The target is a glutathione transferase from Neoptera.

Target sequence: MDFYHLPLSAPCQSVRLVAKALGLHLNLKELDLLNGEHLKPEFLKINPQHTIPTLVDNDFVLWESRAILTYLCEKYGKNDGLYPKDPKKRALVNQRLYFDMGTLYQRFSQAFYPVMMEGKELAADN

Starting minibinder, the first lead: SRVDAFMAVFDELIRKIDENNLSKKFKNQFIDIKDLFRGVRKRVEKDGGELVDLVLKFHVLGFIKPVLDPYFPDYDKSLIEKL

Computed backbone of the complex, before any changes:
Amino acid sequence: MDFYHLPLSAPCQSVRLVAKALGLHLNLKELDLLNGEHLKPEFLKINPQHTIPTLVDNDFVLWESRAILTYLCEKYGKNDGLYPKDPKKRALVNQRLYFDMGTLYQRFSQAFYPVMMEGKELAADN
Amino acid sequence: SRVDAFMAVFDELIRKIDENNLSKKFKNQFIDIKDLFRGVRKRVEKDGGELVDLVLKFHVLGFIKPVLDPYFPDYDKSLIEKL
């Protein structure tokens, strides 16, 4: 299955780890976001929202890393250890994944991306 | 505990910022993130949710490690290896 990604993206790395844990092979397709490769017609035909990660599993296209995680667990998991089938346990996993998407990951990215670009926010105050 | 292992990585970055008298703004943002992370991680430890644990691990590996490696290369790398 094809996996459109960036190697240093935390959401992309989580999908690669889960795929490895499930014994799945991902055909990695790195996108050059700095040069707008995600905005070209070739990729827009696959994902019109032009985001990574994007998974292509035969005729099925899926984006949103946390949706990809649950899809891979559901379809390819040998047991329910990562993603429980019990409705209450599954609801709590989903609750935490939504909190990560809307709050925790956003706080990490807002604080860390300026620092990761040559440490501009790391400089001493005044 | 597994919570303690994650917190040790957060604390290593805070310590490096303090030792080098670096940005209080970034330090304060990071302390707030540490508190949110601890809360989610403790609920996972209490209620289960191994998929969420894997996602949280990559916040450390995808955000914290890329700051430690280039800017504080002498940090205690065993803290990452324990995750």
């Amino acid at each position: 299955m094809d996996f459109y990604h960036l190697p240093l993206s935390a959401p992309c790395q989580s999908v690669r780890l889960v795929a490895k844990a499930l014994g799945l092979h991902l055909n990695l397709k790195e996108l050059d976001l700095l040069n707008g490769e995600h905005l070209k017609p070739e990729f827009l035909k696959i994902n019109p929202q032009h985001t990574i990660p994007t998974l292509v599993d035969n005729d099925f296209v899926l984006w949103e890393s946390r949706a990809i995680l649950t899809y891979l667990c559901e379809k390819y998991g040998k047991n329910d250890g990562l993603y429980p089938k019990d409705p209450k346990k599954r609801a709590l996993v989903n609750q935490r994944l939504y909190f990560d998407m809307g709050t925790l990951y956003q706080r990490f990215s807002q604080a860390f991306y300026p620092v990761m670009m040559e440490g501009k926010e790391l400089a001493a105050d005044n | 505990s597994r919570v303690d292992a994650f917190m040790a990585v957060f604390d290593e970055l805070i310590r490096k910022i303090d030792e080098n008298n670096l940005s209080k703004k970034f330090k304060n943002q990071f302390i707030d993130i540490k508190d949110l992370f601890r809360g989610v991680r403790k609920r996972v430890e209490k209620d289960g949710g191994e998929l969420v644990d894997l996602v949280l691990k990559f916040h450390v590996l995808g955000f914290i490690k890329p700051v430690l490696d280039p800017y504080f290369p002498d940090y205690d790398k065993s803290l990452i290896e324990k995750l």

All structures and changes in binding here are computed predictions, not measurements.

The first variant substitutes F to I at position 63 in binder helix 3, where the ring lies against target Y105, F108, S109, F112 and Y113. Compared with the start, it is predicted to reduce affinity greatly. No reliable bound structure emerges. A smaller, branched side chain probably cannot cover this aromatic patch.

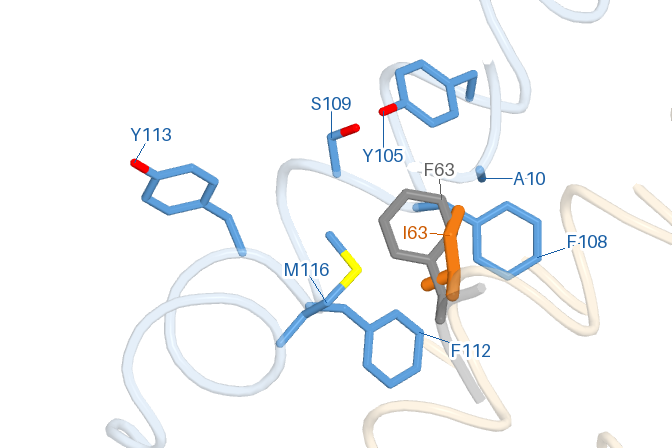
F to I at position 63, old side chain gray and new orange, with target residues including Y105, F108 and F112 in blue. Dashes in these pictures mark polar contacts in a single prediction; the discussion ignores those that don't recur across predictions.

F10 in binder helix 1 rests on target F108. With F to S at position 10 in place, predicted binding falls. Serine makes no lasting target contact, likely being too short and polar to replace the ring.

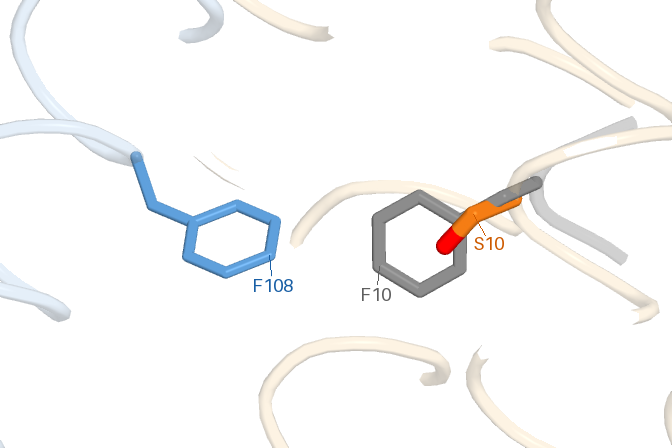
F to S at position 10, with target F108.

Next come I to K at position 33 (helix 2, against target R107 and F108) and L to A at position 54 (helix 3, against target L17). Modelled binding deteriorates sharply, leaving no dependable pose. Lysine may repel target R107 and alanine may leave a gap, but their effects cannot be separated.

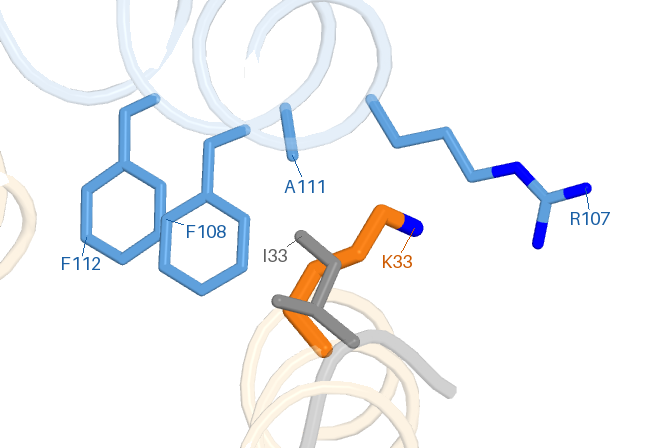
I to K at position 33, with target R107, F108, A111 and F112.

F to M at position 10, beside target F108, is paired with S to H at position 23, a loop serine that hydrogen-bonds to the backbone of target E121 and L122. Against the current lead, this variant loses heavily on predicted affinity. Neither new residue holds a target contact, and binder L22 and F26 lose packing partners, suggesting that the loop region shifts.

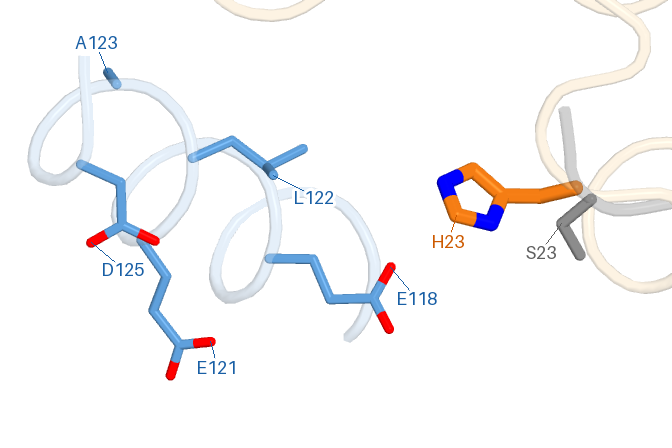
S to H at position 23, with target E121, L122 and nearby residues.

Binder I33 meets target R107 and F108, while L56 in helix 3 only grazes target L104. If I to E at position 33 and L to E at position 56 are made, binding is likely to be far poorer. The binder cannot be placed reliably. Both charges at position 33 now accompany losses, hinting at a hydrophobic preference, though neither is tested alone.

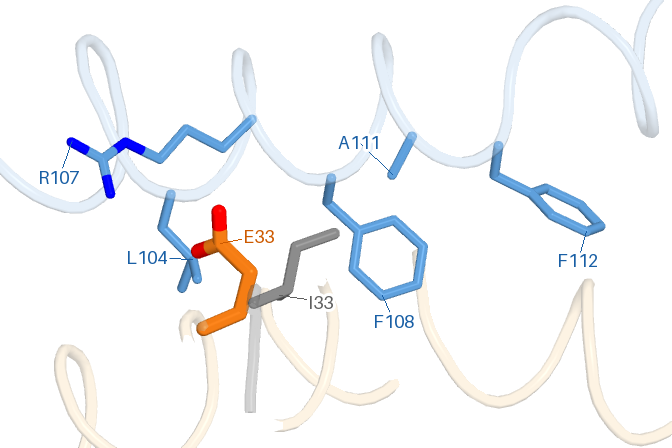
I to E at position 33, with target L104, R107 and F108.

G to D at position 49 changes the loop between binder helices 2 and 3, where glycine brushes target V93. It greatly improves predicted affinity, and this variant becomes the current lead. D49 sits against target V93 and forms a salt bridge with target R96, which binder D47 also engages. Added negative charge around that arginine probably explains the gain.

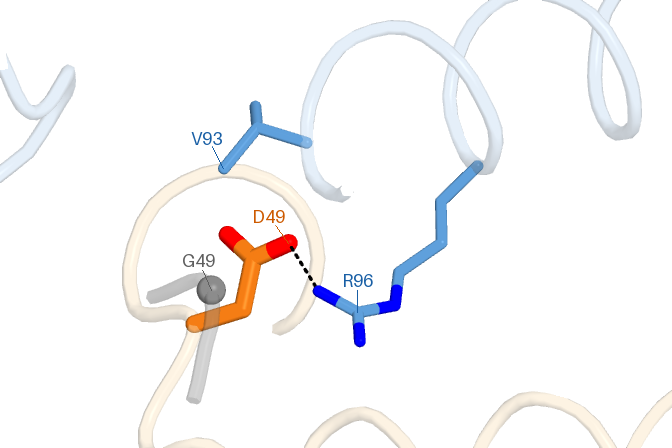
G to D at position 49, with target V93 and R96.

K to R at position 25 alters a helix 2 residue in marginal contact with target N126. Compared with the current lead, it is predicted to preserve affinity, and is not kept. Arginine only skims target E121, consistent with a peripheral position.

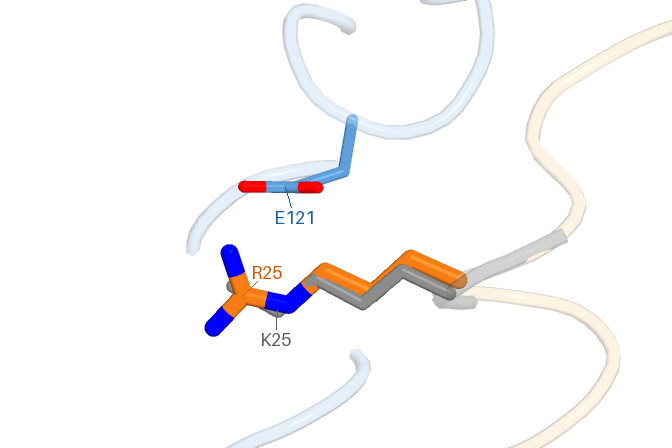
K to R at position 25, with target E121.

In binder helix 3, L54 touches target L17, while Y71 contacts target V115 and L122 and hydrogen-bonds to the V115 backbone. With L to R at position 54 and Y to F at position 71 in place, predicted binding falls steeply. No trustworthy complex results. Either a charge in a hydrophobic site or the missing hydroxyl could be responsible.

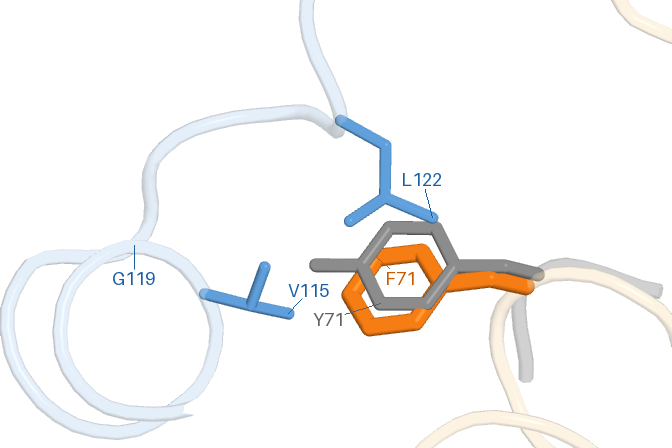
Y to F at position 71, with target V115, G119 and L122.

F26 in binder helix 2 nestles among target A111, F112, V115 and L122. After F to M at position 26, computed binding deteriorates greatly. Methionine meets target P114 and E118 instead, and binder S23 and Y71 lose hydrogen bonds to the target backbone. The rigid ring seems to hold this end of the interface in register.

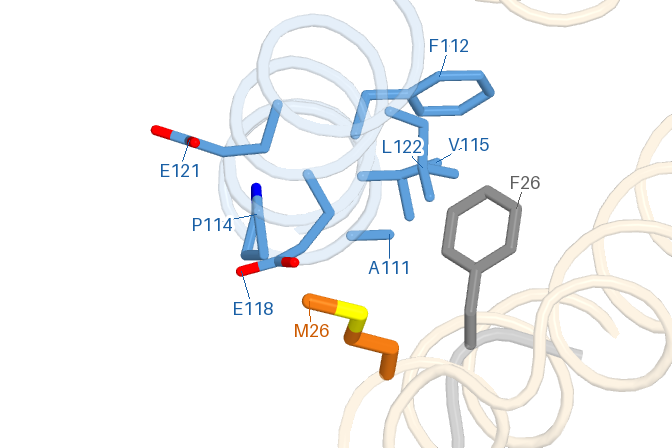
F to M at position 26, with target F112, P114, V115, E118 and L122.

F to W at position 72 enlarges a binder loop residue resting on target L122. Against the current lead, the variant loses on predicted affinity. Tryptophan keeps that contact, but the backbone hydrogen bond between binder S23 and target L122 disappears, perhaps because the larger ring nudges the target loop.

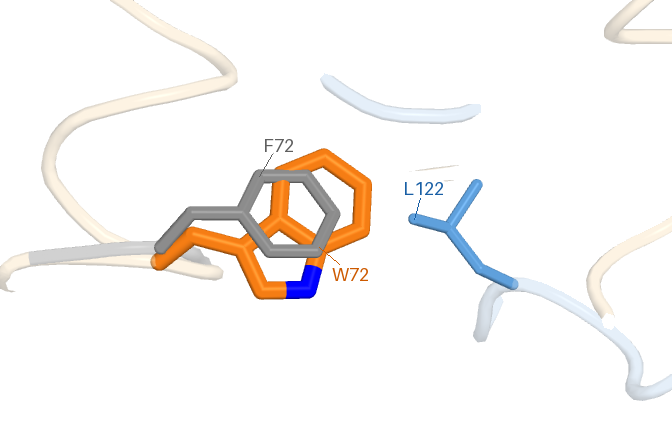
F to W at position 72, with target L122.

Binder loop residue N21 scarcely reaches target A124. If N to Y at position 21 is made, binding is likely to be much poorer. Tyrosine finds no stable target partner, and the contacts do not explain so large a loss.

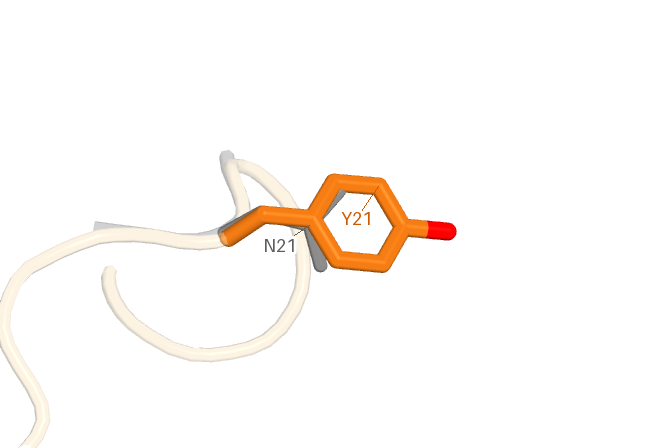
N to Y at position 21, with no target residue close enough to draw.

Q to L at position 29, in helix 2 against target A111, leaves predicted affinity about as is, so the lead stands. Leucine also rests on A111, and its extra hydrophobicity apparently adds little.

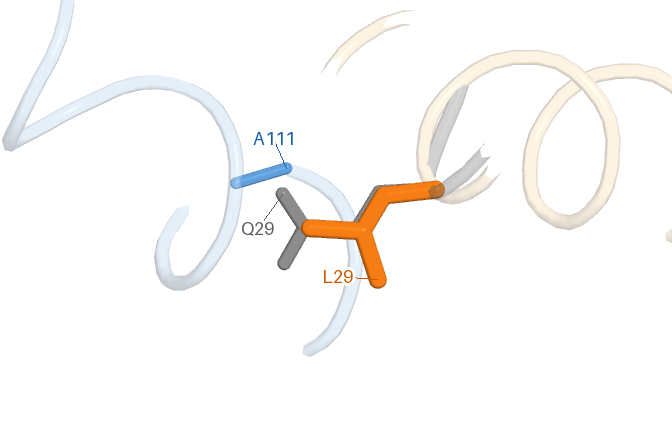
Q to L at position 29, with target A111.

F to L at position 30 and L to D at position 36 change helix 2 residues touching target F112 and R107, respectively. Compared with the current lead, the pair is predicted to preserve affinity, and is not carried forward. L30 still meets target F112, while D36 touches target F99 and forms a salt bridge with R107. Both substitutions may be neutral, or they may offset each other.

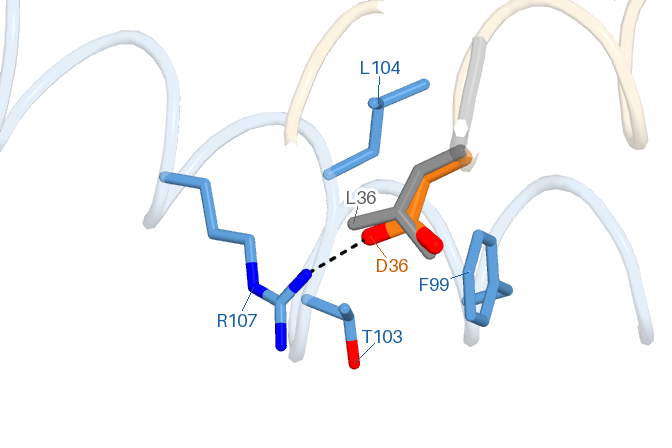
L to D at position 36, with target F99, T103, L104 and R107.

Binder R43 in helix 2 grazes target R96, and binder F63 covers the aromatic patch and target M116. With R to D at position 43 and F to P at position 63 in place, predicted binding falls sharply. D43 remains marginal, and P63 retains only target F108 and F112. Proline removes the ring and may distort helix 3, a plausible cause given the earlier isoleucine result, though not isolated here.

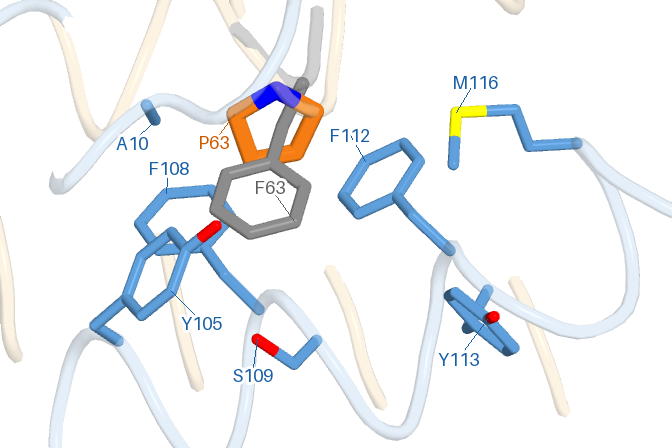
F to P at position 63, with target Y105, F108, F112, Y113 and M116.

In binder helix 2, L36 lies against target R107 and V40 against target F99. After L to Y at position 36 and V to F at position 40, modelled binding deteriorates severely. Y36 adds target F99 and T103, and F40 adds target R96 and L104, while binder H59 stops packing against target D100. The bulky rings may keep the helices from seating well despite their wider reach.

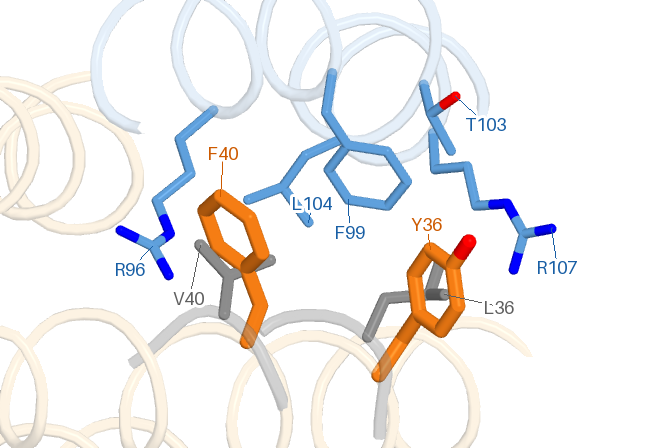
L to Y at position 36 and V to F at position 40, with target R96, F99, T103, L104 and R107.

L to I at position 54 comes with H to E at position 59, both in helix 3. L54 touches target L17, while H59 hydrogen-bonds to target D100 and contacts target L104, Y105 and F108. Against the current lead, this variant wins on predicted affinity and replaces it. I54 spans target S14, L17 and V18, and binder F58 gains target A10. E59 stays against target Y105 and F108 but loses the hydrogen bond and puts a like charge near D100. Better packing may outweigh that repulsion, though neither substitution can be credited alone.

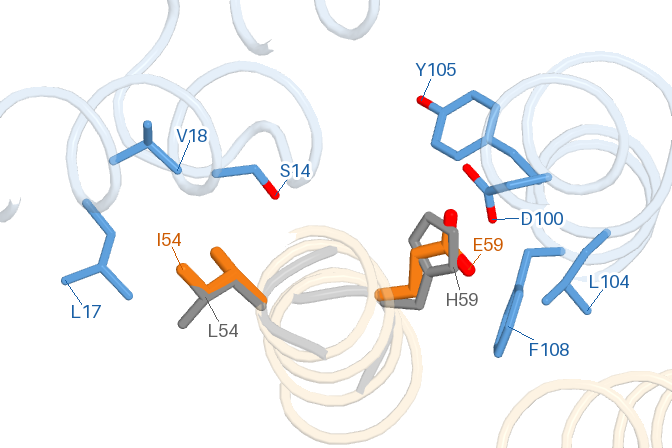
L to I at position 54 and H to E at position 59, with target S14, L17, V18, D100, Y105 and F108.

The best design overall carries D49, I54 and E59, and is predicted to bind far better than the start, with a confidently modelled interface.

Final sequence: SRVDAFMAVFDELIRKIDENNLSKKFKNQFIDIKDLFRGVRKRVEKDGDELVDIVLKFEVLGFIKPVLDPYFPDYDKSLIEKL

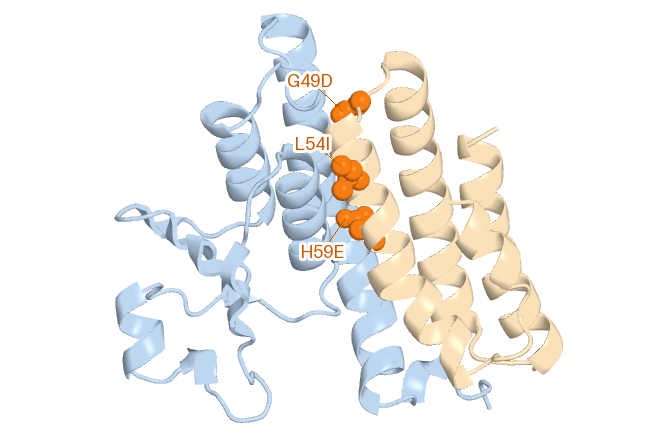
The final complex, target pale blue and binder pale orange, with side chains that differ from the start as orange spheres.

The predictions favor a hydrophobic binder face over target Y105, F108, F112 and V115, with phenylalanine at binder positions 10, 26 and 63 and probably a nonpolar residue at 33. They favor acidic side chains beside target R96, supplied by binder D47 and D49. Binder S23 and Y71 provide hydrogen bonds to the target backbone, while I54 and F58 cover target S14 and L17, although I54 and E59 are supported only as a pair. Binder positions 25 and 29 tolerate the substitutions tried, as do 30 and 36 together. The predictions disfavor replacing the anchoring rings, adding bulk at binder positions 21 or 72, and placing aromatic residues at both 36 and 40.